Target, a MafI family immunity protein from Xanthomonadaceae: MSRELSFIDKCIRGQELPDGIDGAVQAWHDDASIEMELSEYIGLTEEEYSAWLLDSSVILSVITARTNGQTFDEYIKGAMALPLAARGQGLSENSPVVKWLRRTGRIK

Starting antibody Fv, heavy and light variable domains: VH: EVQLVQSGAEVKKPGASVKVSCKASGYIFIEYGIYWVRQAPGQGLEWIGEIYILLRTTNFNEKFKSRATLTVDTSTSTAYLELSSLRSEDTAVYYCARGKALDYWGQGTLVTVSS VL: DIQMTQSPSSLSASVGDRVTITCKASQNIYSRLAWFQQKPGKAPKGLIRSASTLMSGVPSRFSGSGSGTDFTLTISSLQPEDFATYYCQQQNSRPLTFGQGTKVEIK

A model of the two together, with the target as the first chain:
């Protein structure tokens, strides 16, 4: 009823795999009775959701950040300070989400 | 507010192709799918197919699958239906609608196919 | 394909009347049914989703009920702007199919 775990919460608890995100999105589309917005259904903050719309691989970064007790911005900032070989997935200088974070002043 | 604005009426000869546009505004374009429906003169509604932008998938009514193409341009928030090998029975008003519940519809595009 | 049959094909009614339109699916569609209103020369407008939930901006005089194969759209007190053609659509399986429509005319 209320308090059902979001997709992201399930991933953090090991009840879902991140690869299941497309299935969750499809389930939201297929069920017209779900009145909540997609971001809420998936379990993303507004910032995380905006990044995810730019680059769907962001889901892995969101899960990692929350597992570490970090905000998304904190995680990305820390990851971008590392050499390329040590960075998390999808965090190149050419990534649309990295460019967007720089434009909005969220990272340097 | 949500709006879907379609391209203007088209007149085509049999065997030609038509491309109908559907420009969306008032919501996050890539969140929802776009559905395409047509209505022949004096007739009911017929589902052509749908495109899910985030999922990058399409589904078609088998009747149209070999002749229909659904695409989007996310930079302009515009969806397109292209229908090839037109026949006189393709004469109809073509509608786009926002997915999930088909709660918002475009104004329709009349496509007339005549020899 | 799932066939959707509406009844009646047309009806005549006066302002203030209670109007009931039915829609029958050829197989179980659970509650995955929508209702649409269409006026001449206009695009369809969504009324009901998921058999019974009003879509945004739809007056409360419209209601939907049913599940499985038998569904009903009710207009509790018909208004002048409600004279239109009404369609049901199943959203359970592809191809998504519509009923043939019910025309509601002024008496």

The site comprised helical target residues D22, V25, Q26, W28, H29, D30, L38, Y49, S50, W52, L53 and S56, and the loop from D31 to E35. Antibody residues, labelled heavy or light, were numbered sequentially along each chain. All structures and effects on binding were computed rather than measured.

## Trial 1

Heavy Y32W (CDR-H1), heavy Y52T (CDR-H2) and light T53D (CDR-L2) together were strongly disfavored by the calculation. In the parent sequence, heavy Y32 lay against target W28, heavy Y52 against target Q26 and H29, and light T53 grazed target E35. The variant could not be placed reliably, leaving the cause unresolved.

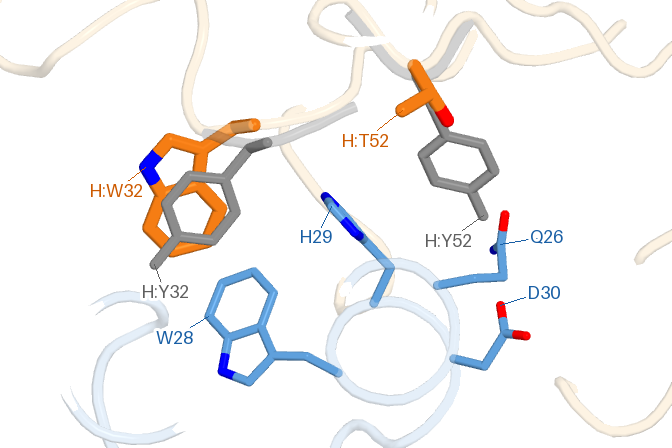
Heavy Y52T and Y32W overlaid on the parent pose near target Q26, W28, H29 and D30, with old side chains gray, new ones orange and target residues blue. Throughout, dashed lines are the polar contacts of just the one model drawn; the text counts only contacts that most of the models share.

## Trial 2

Heavy L54Y (CDR-H2) was expected to reduce affinity sharply. The leucine had made hydrophobic contact with target W52 and L53. No dependable complex emerged, so the larger ring may have fitted poorly in this context.

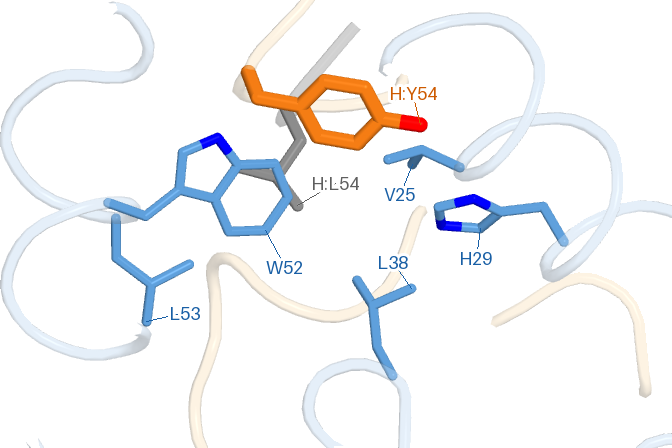
Heavy L54Y overlaid on the parent pose near target V25, W52 and L53.

## Trial 3

The calculation strongly disfavored heavy Y32N combined with L54Y. The replaced side chains had touched target W28, W52 and L53, and the new binding mode was uncertain. L54Y had fared similarly alone, so little was learned about asparagine.

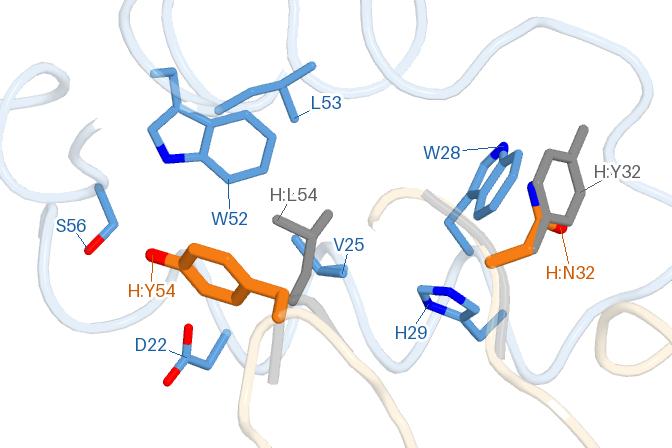
Heavy L54Y and Y32N overlaid on the parent pose near target W28, W52 and L53.

## Trial 4

Heavy Y52K with L54Y was expected to enhance affinity and became the parent sequence. The lysine kept the former tyrosine's contacts with target Q26 and H29 and added a salt bridge to target D30. Heavy Y54 rested against target V25 and W52, hydrogen bonding to the latter.

Elsewhere, heavy Y32 gained a hydrogen bond to target E37, while heavy E50 came near the like-charged target D30. Heavy E31 lost its backbone hydrogen bond to target H29, and light R49 its salt bridge to target E35. Given trial 2, the tyrosine apparently depended on the lysine, whose charge suited this acidic patch.

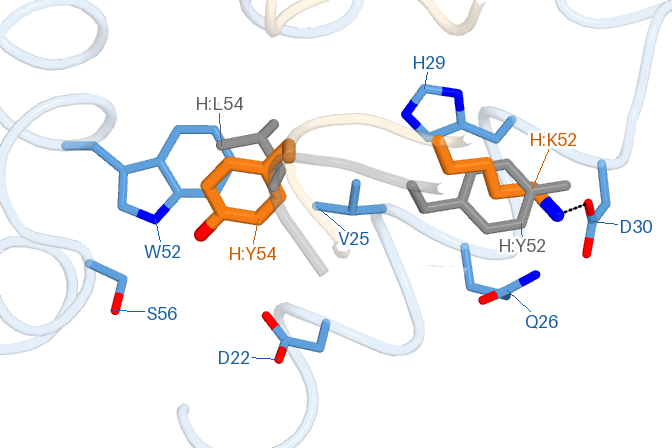
Heavy L54Y and Y52K near target V25, Q26, H29, D30 and W52.

## Trial 5

A large reduction in affinity was expected for heavy K100F (CDR-H3). The lysine had hydrogen bonded to the backbone of target W28, D31 and I34. Phenylalanine cannot donate such bonds, which probably explained the lack of a credible complex.

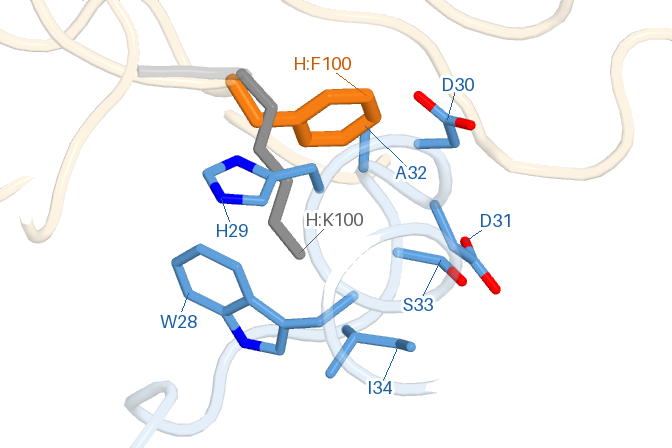
Heavy K100F overlaid on the parent pose near target W28, D31 and I34.

## Trial 6

Heavy Y32F with heavy L55T (CDR-H2) was strongly disfavored by the calculation. The first removed the hydroxyl bonded to target E37; the second shortened a side chain touching target D22, V25 and Q26. The variant's placement was uncertain, and the effects could not be separated.

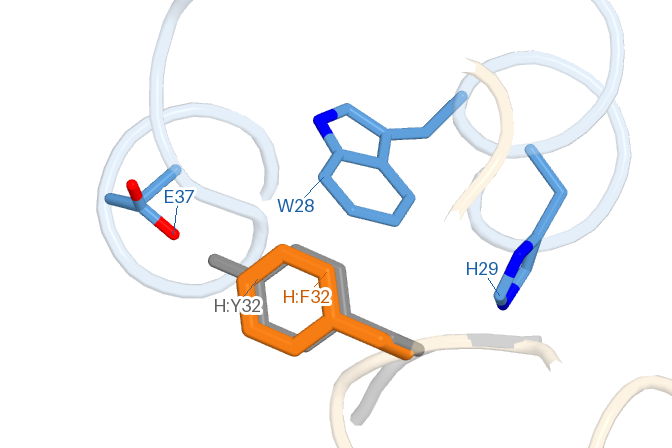
Heavy Y32F overlaid on the parent pose near target W28, H29 and E37.

## Trial 7

The reversion heavy Y54L was expected to reduce affinity greatly. It removed the ring that met target V25 and W52, and no reliable complex remained. Heavy Y52K and L54Y had now each been disfavored without the other, suggesting that they acted as a pair.

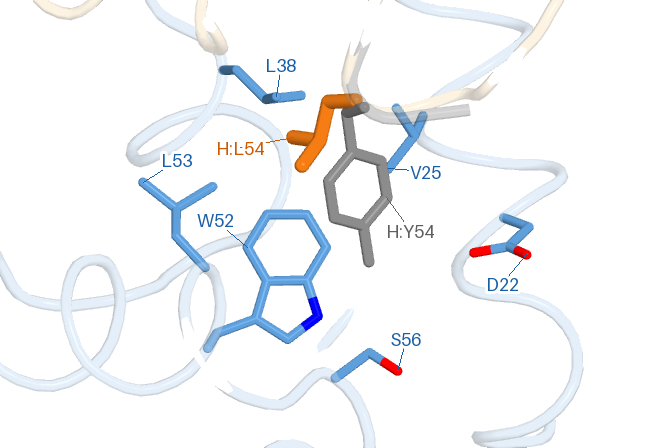
Heavy Y54L overlaid on the parent pose near target V25, W52 and L53.

## Trial 8

Combining heavy K100P with light R49K (framework) was strongly disfavored by the calculation. Proline lacked the amine that had bonded to the target backbone, while lysine replaced an arginine bonded to the backbone of target A32 and I34. The pose was unreliable, and either replacement could have been responsible.

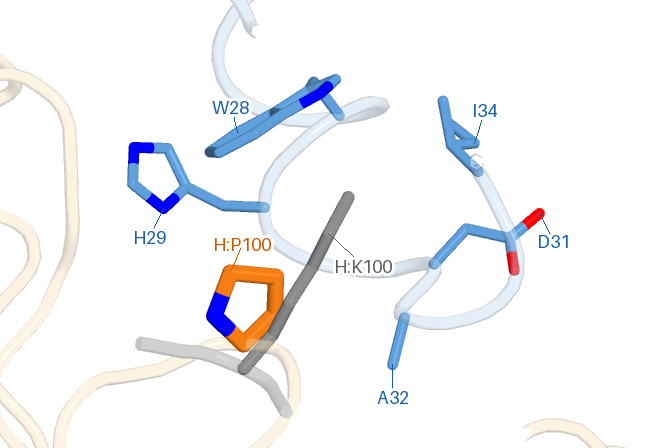
Heavy K100P near target W28, D31 and I34.

## Trial 9

Heavy K52R, Y54V and L55Y together were expected to reduce affinity markedly. Arginine preserved the charge facing target D30, but valine removed the ring beside target W52, and tyrosine added bulk near target V25. Without a trustworthy pose, no individual cause could be assigned.

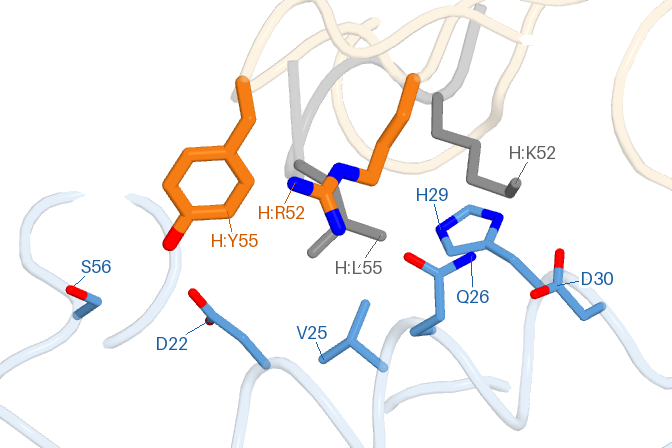
Heavy K52R and L55Y overlaid on the parent pose near target D22, V25, Q26 and D30.

## Trial 10

The calculation strongly disfavored light R32L (CDR-L1), R49K and S50F (CDR-L2) in combination. Light R32 had formed a salt bridge with target D31, light R49 had bonded to the loop backbone, and light S50 to target E35 and the A32 backbone. No convincing complex formed, perhaps because so much polar contact changed at once.

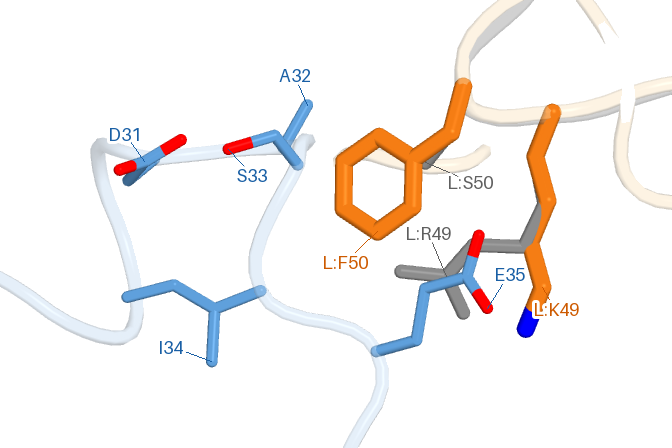
Light S50F and R49K overlaid on the parent pose near the target loop from D31 to E35.

## Trial 11

Heavy K52R, heavy K100Y and light R49Y were together expected to reduce affinity substantially. The replaced residues had engaged target D30 and the backbone around the loop. The binding mode was unresolved, although losing heavy K100, as in trial 5, might have sufficed.

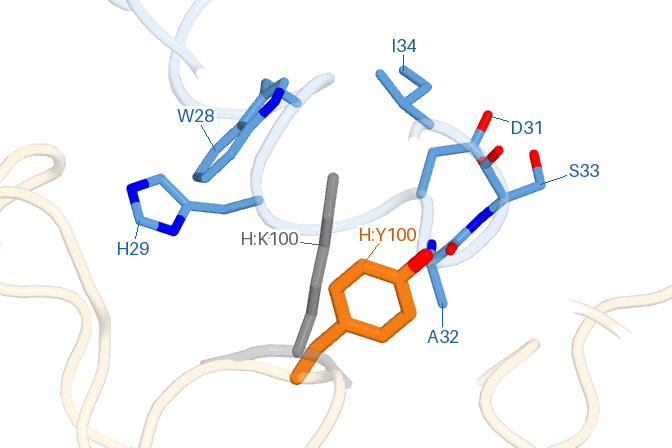
Heavy K100Y overlaid on the parent pose near target W28, D31 and I34.

## Trial 12

Light S50V was favored by the calculation and was carried forward. Serine's hydrogen bonds to target A32 and E35 gave way to valine packing against target S33 and E35. Light R32 gained contact with target A32 and S33, while light R49 lost its bond to the A32 backbone. A snug fit from a small nonpolar group apparently outweighed the lost bonds.

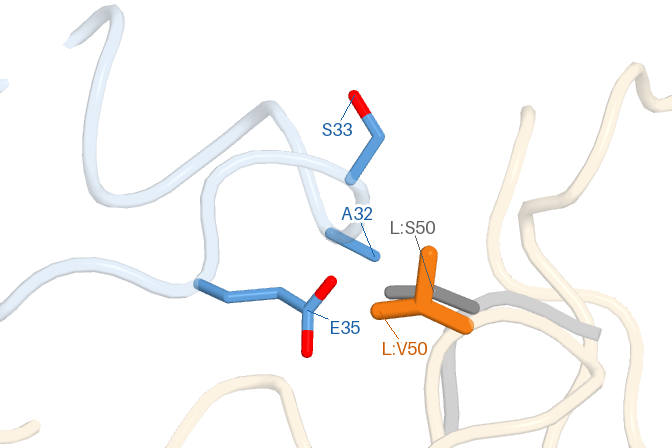
Light S50V near target A32, S33 and E35.

## Trial 13

Heavy Y32H with light Q91F (CDR-L3) was expected to reduce affinity greatly. Histidine only brushed target W28 and H29, losing the bond to target E37, while phenylalanine touched target A32 as glutamine had. Light R94 gained a salt bridge to target D30, but light R32 lost its packing against the loop and light R49 its bond to the target I34 backbone. This loosened hold on the loop may have contributed.

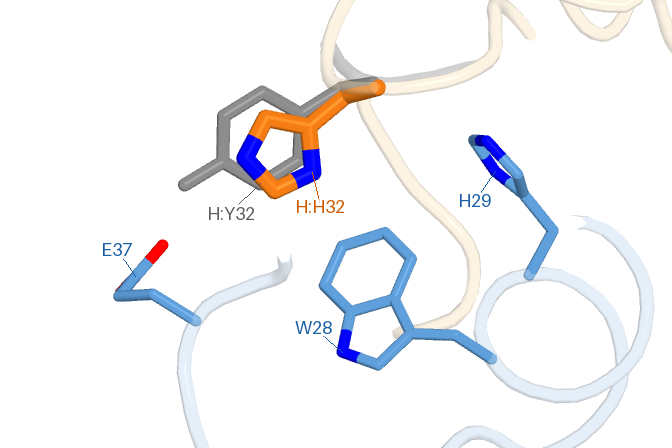
Heavy Y32H near target W28, H29 and E37.

## Trial 14

Heavy Y35R (CDR-H1), heavy L55G and light R32Y were jointly and strongly disfavored by the calculation. Heavy Y35 had only skimmed target H29, whereas heavy L55 had covered target D22, V25 and Q26, and light R32 had paired with target D31. The variant was not reliably positioned; lost packing and lost charge pairing were both plausible causes.

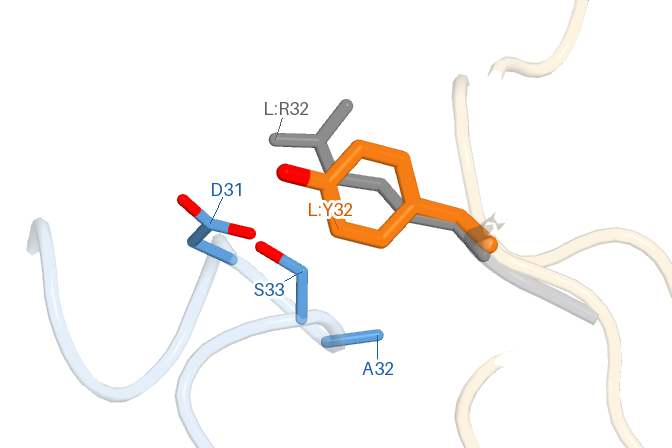
Light R32Y overlaid on the parent pose near target D31, A32 and S33.

## Trial 15

Heavy E31G (CDR-H1), heavy Y32N and light R94K (CDR-L3) together were expected to enhance affinity, giving a new parent sequence. Glycine gave up glutamate's packing and hydrogen bond with target Y49 but removed a negative charge near target E37. Asparagine barely reached target W28 and H29, so the tyrosine's contacts were dispensable here. Light K94 formed a salt bridge with target D30, which the arginine had only grazed.

Heavy I28 also settled against target Y49, and light Q91 lost contact with target A32. Better charge matching may have helped, but no replacement was tested alone.

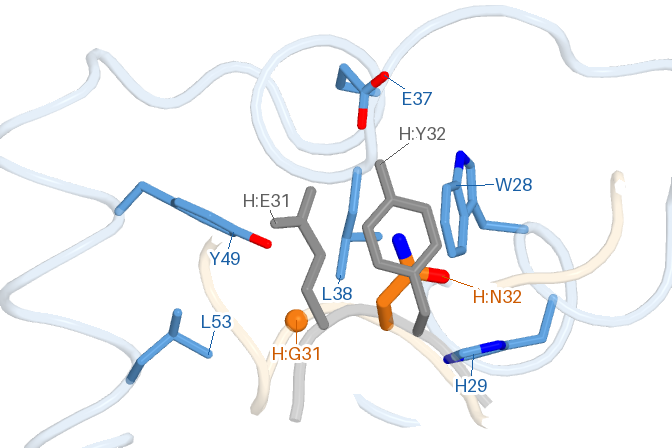
Heavy E31G and Y32N near target W28, H29, E37 and Y49.

## Trial 16

The calculation disfavored heavy G31N with Y54D. Asparagine, like glycine, made only glancing contacts. Aspartate hydrogen bonded to target H29 and Y49 and still touched target L53, but left target V25 and W52. Heavy I28 shifted from target Y49 to E46, and heavy L55 from target D22 to H29. The new bonds probably did not repay the lost aromatic packing.

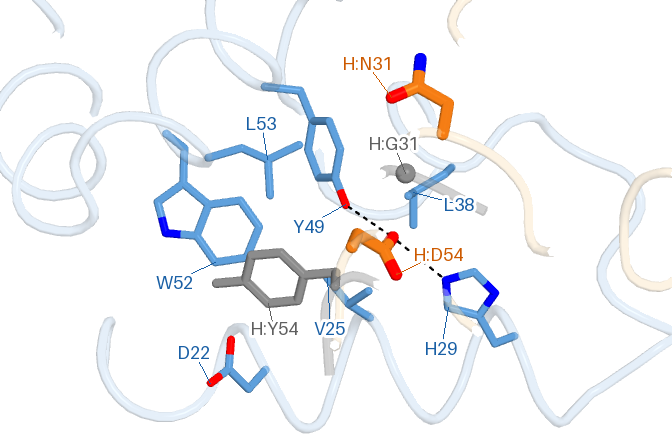
Heavy Y54D and G31N near target V25, H29, Y49, W52 and L53.

## Final design and site preferences

The best design came from trial 15 and carried heavy E31G, Y32N, Y52K and L54Y with light S50V and R94K. The calculation strongly favored it over the start, with moderate confidence in its interface.

Final sequence: VH: EVQLVQSGAEVKKPGASVKVSCKASGYIFIGNGIYWVRQAPGQGLEWIGEIKIYLRTTNFNEKFKSRATLTVDTSTSTAYLELSSLRSEDTAVYYCARGKALDYWGQGTLVTVSS VL: DIQMTQSPSSLSASVGDRVTITCKASQNIYSRLAWFQQKPGKAPKGLIRVASTLMSGVPSRFSGSGSGTDFTLTISSLQPEDFATYYCQQQNSKPLTFGQGTKVEIK

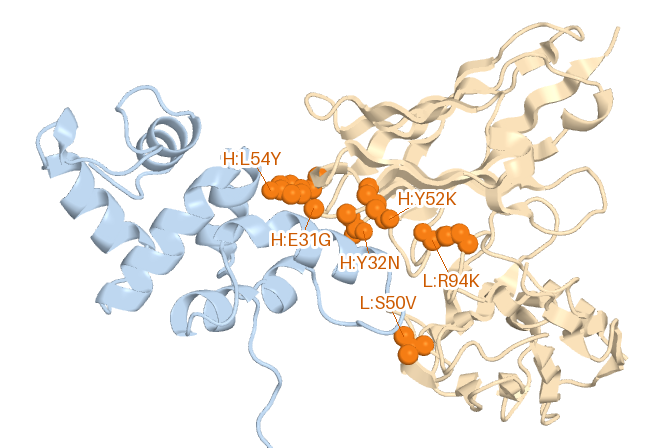
The final complex, with the target pale blue, the binder pale orange and side chains differing from the start as orange spheres.

The predictions favored positive side chains facing the target's acids: heavy K52 and light K94 at target D30, and light R32 at target D31. They favored lysine at heavy 100 for bonding to the target backbone, and a compact valine at light 50 against the loop. Target V25, W52 and L53 were best matched by tyrosine at heavy 54, provided heavy K52 accompanied it. Small residues at heavy 31 and 32 were favored as part of a combination.

Heavy L55 and light R49 also carried the modelled interface, although their replacements were disfavored only alongside others. The predictions argued against replacing heavy K100 with a ring, separating heavy K52 from Y54, or trading that tyrosine for a smaller or acidic residue.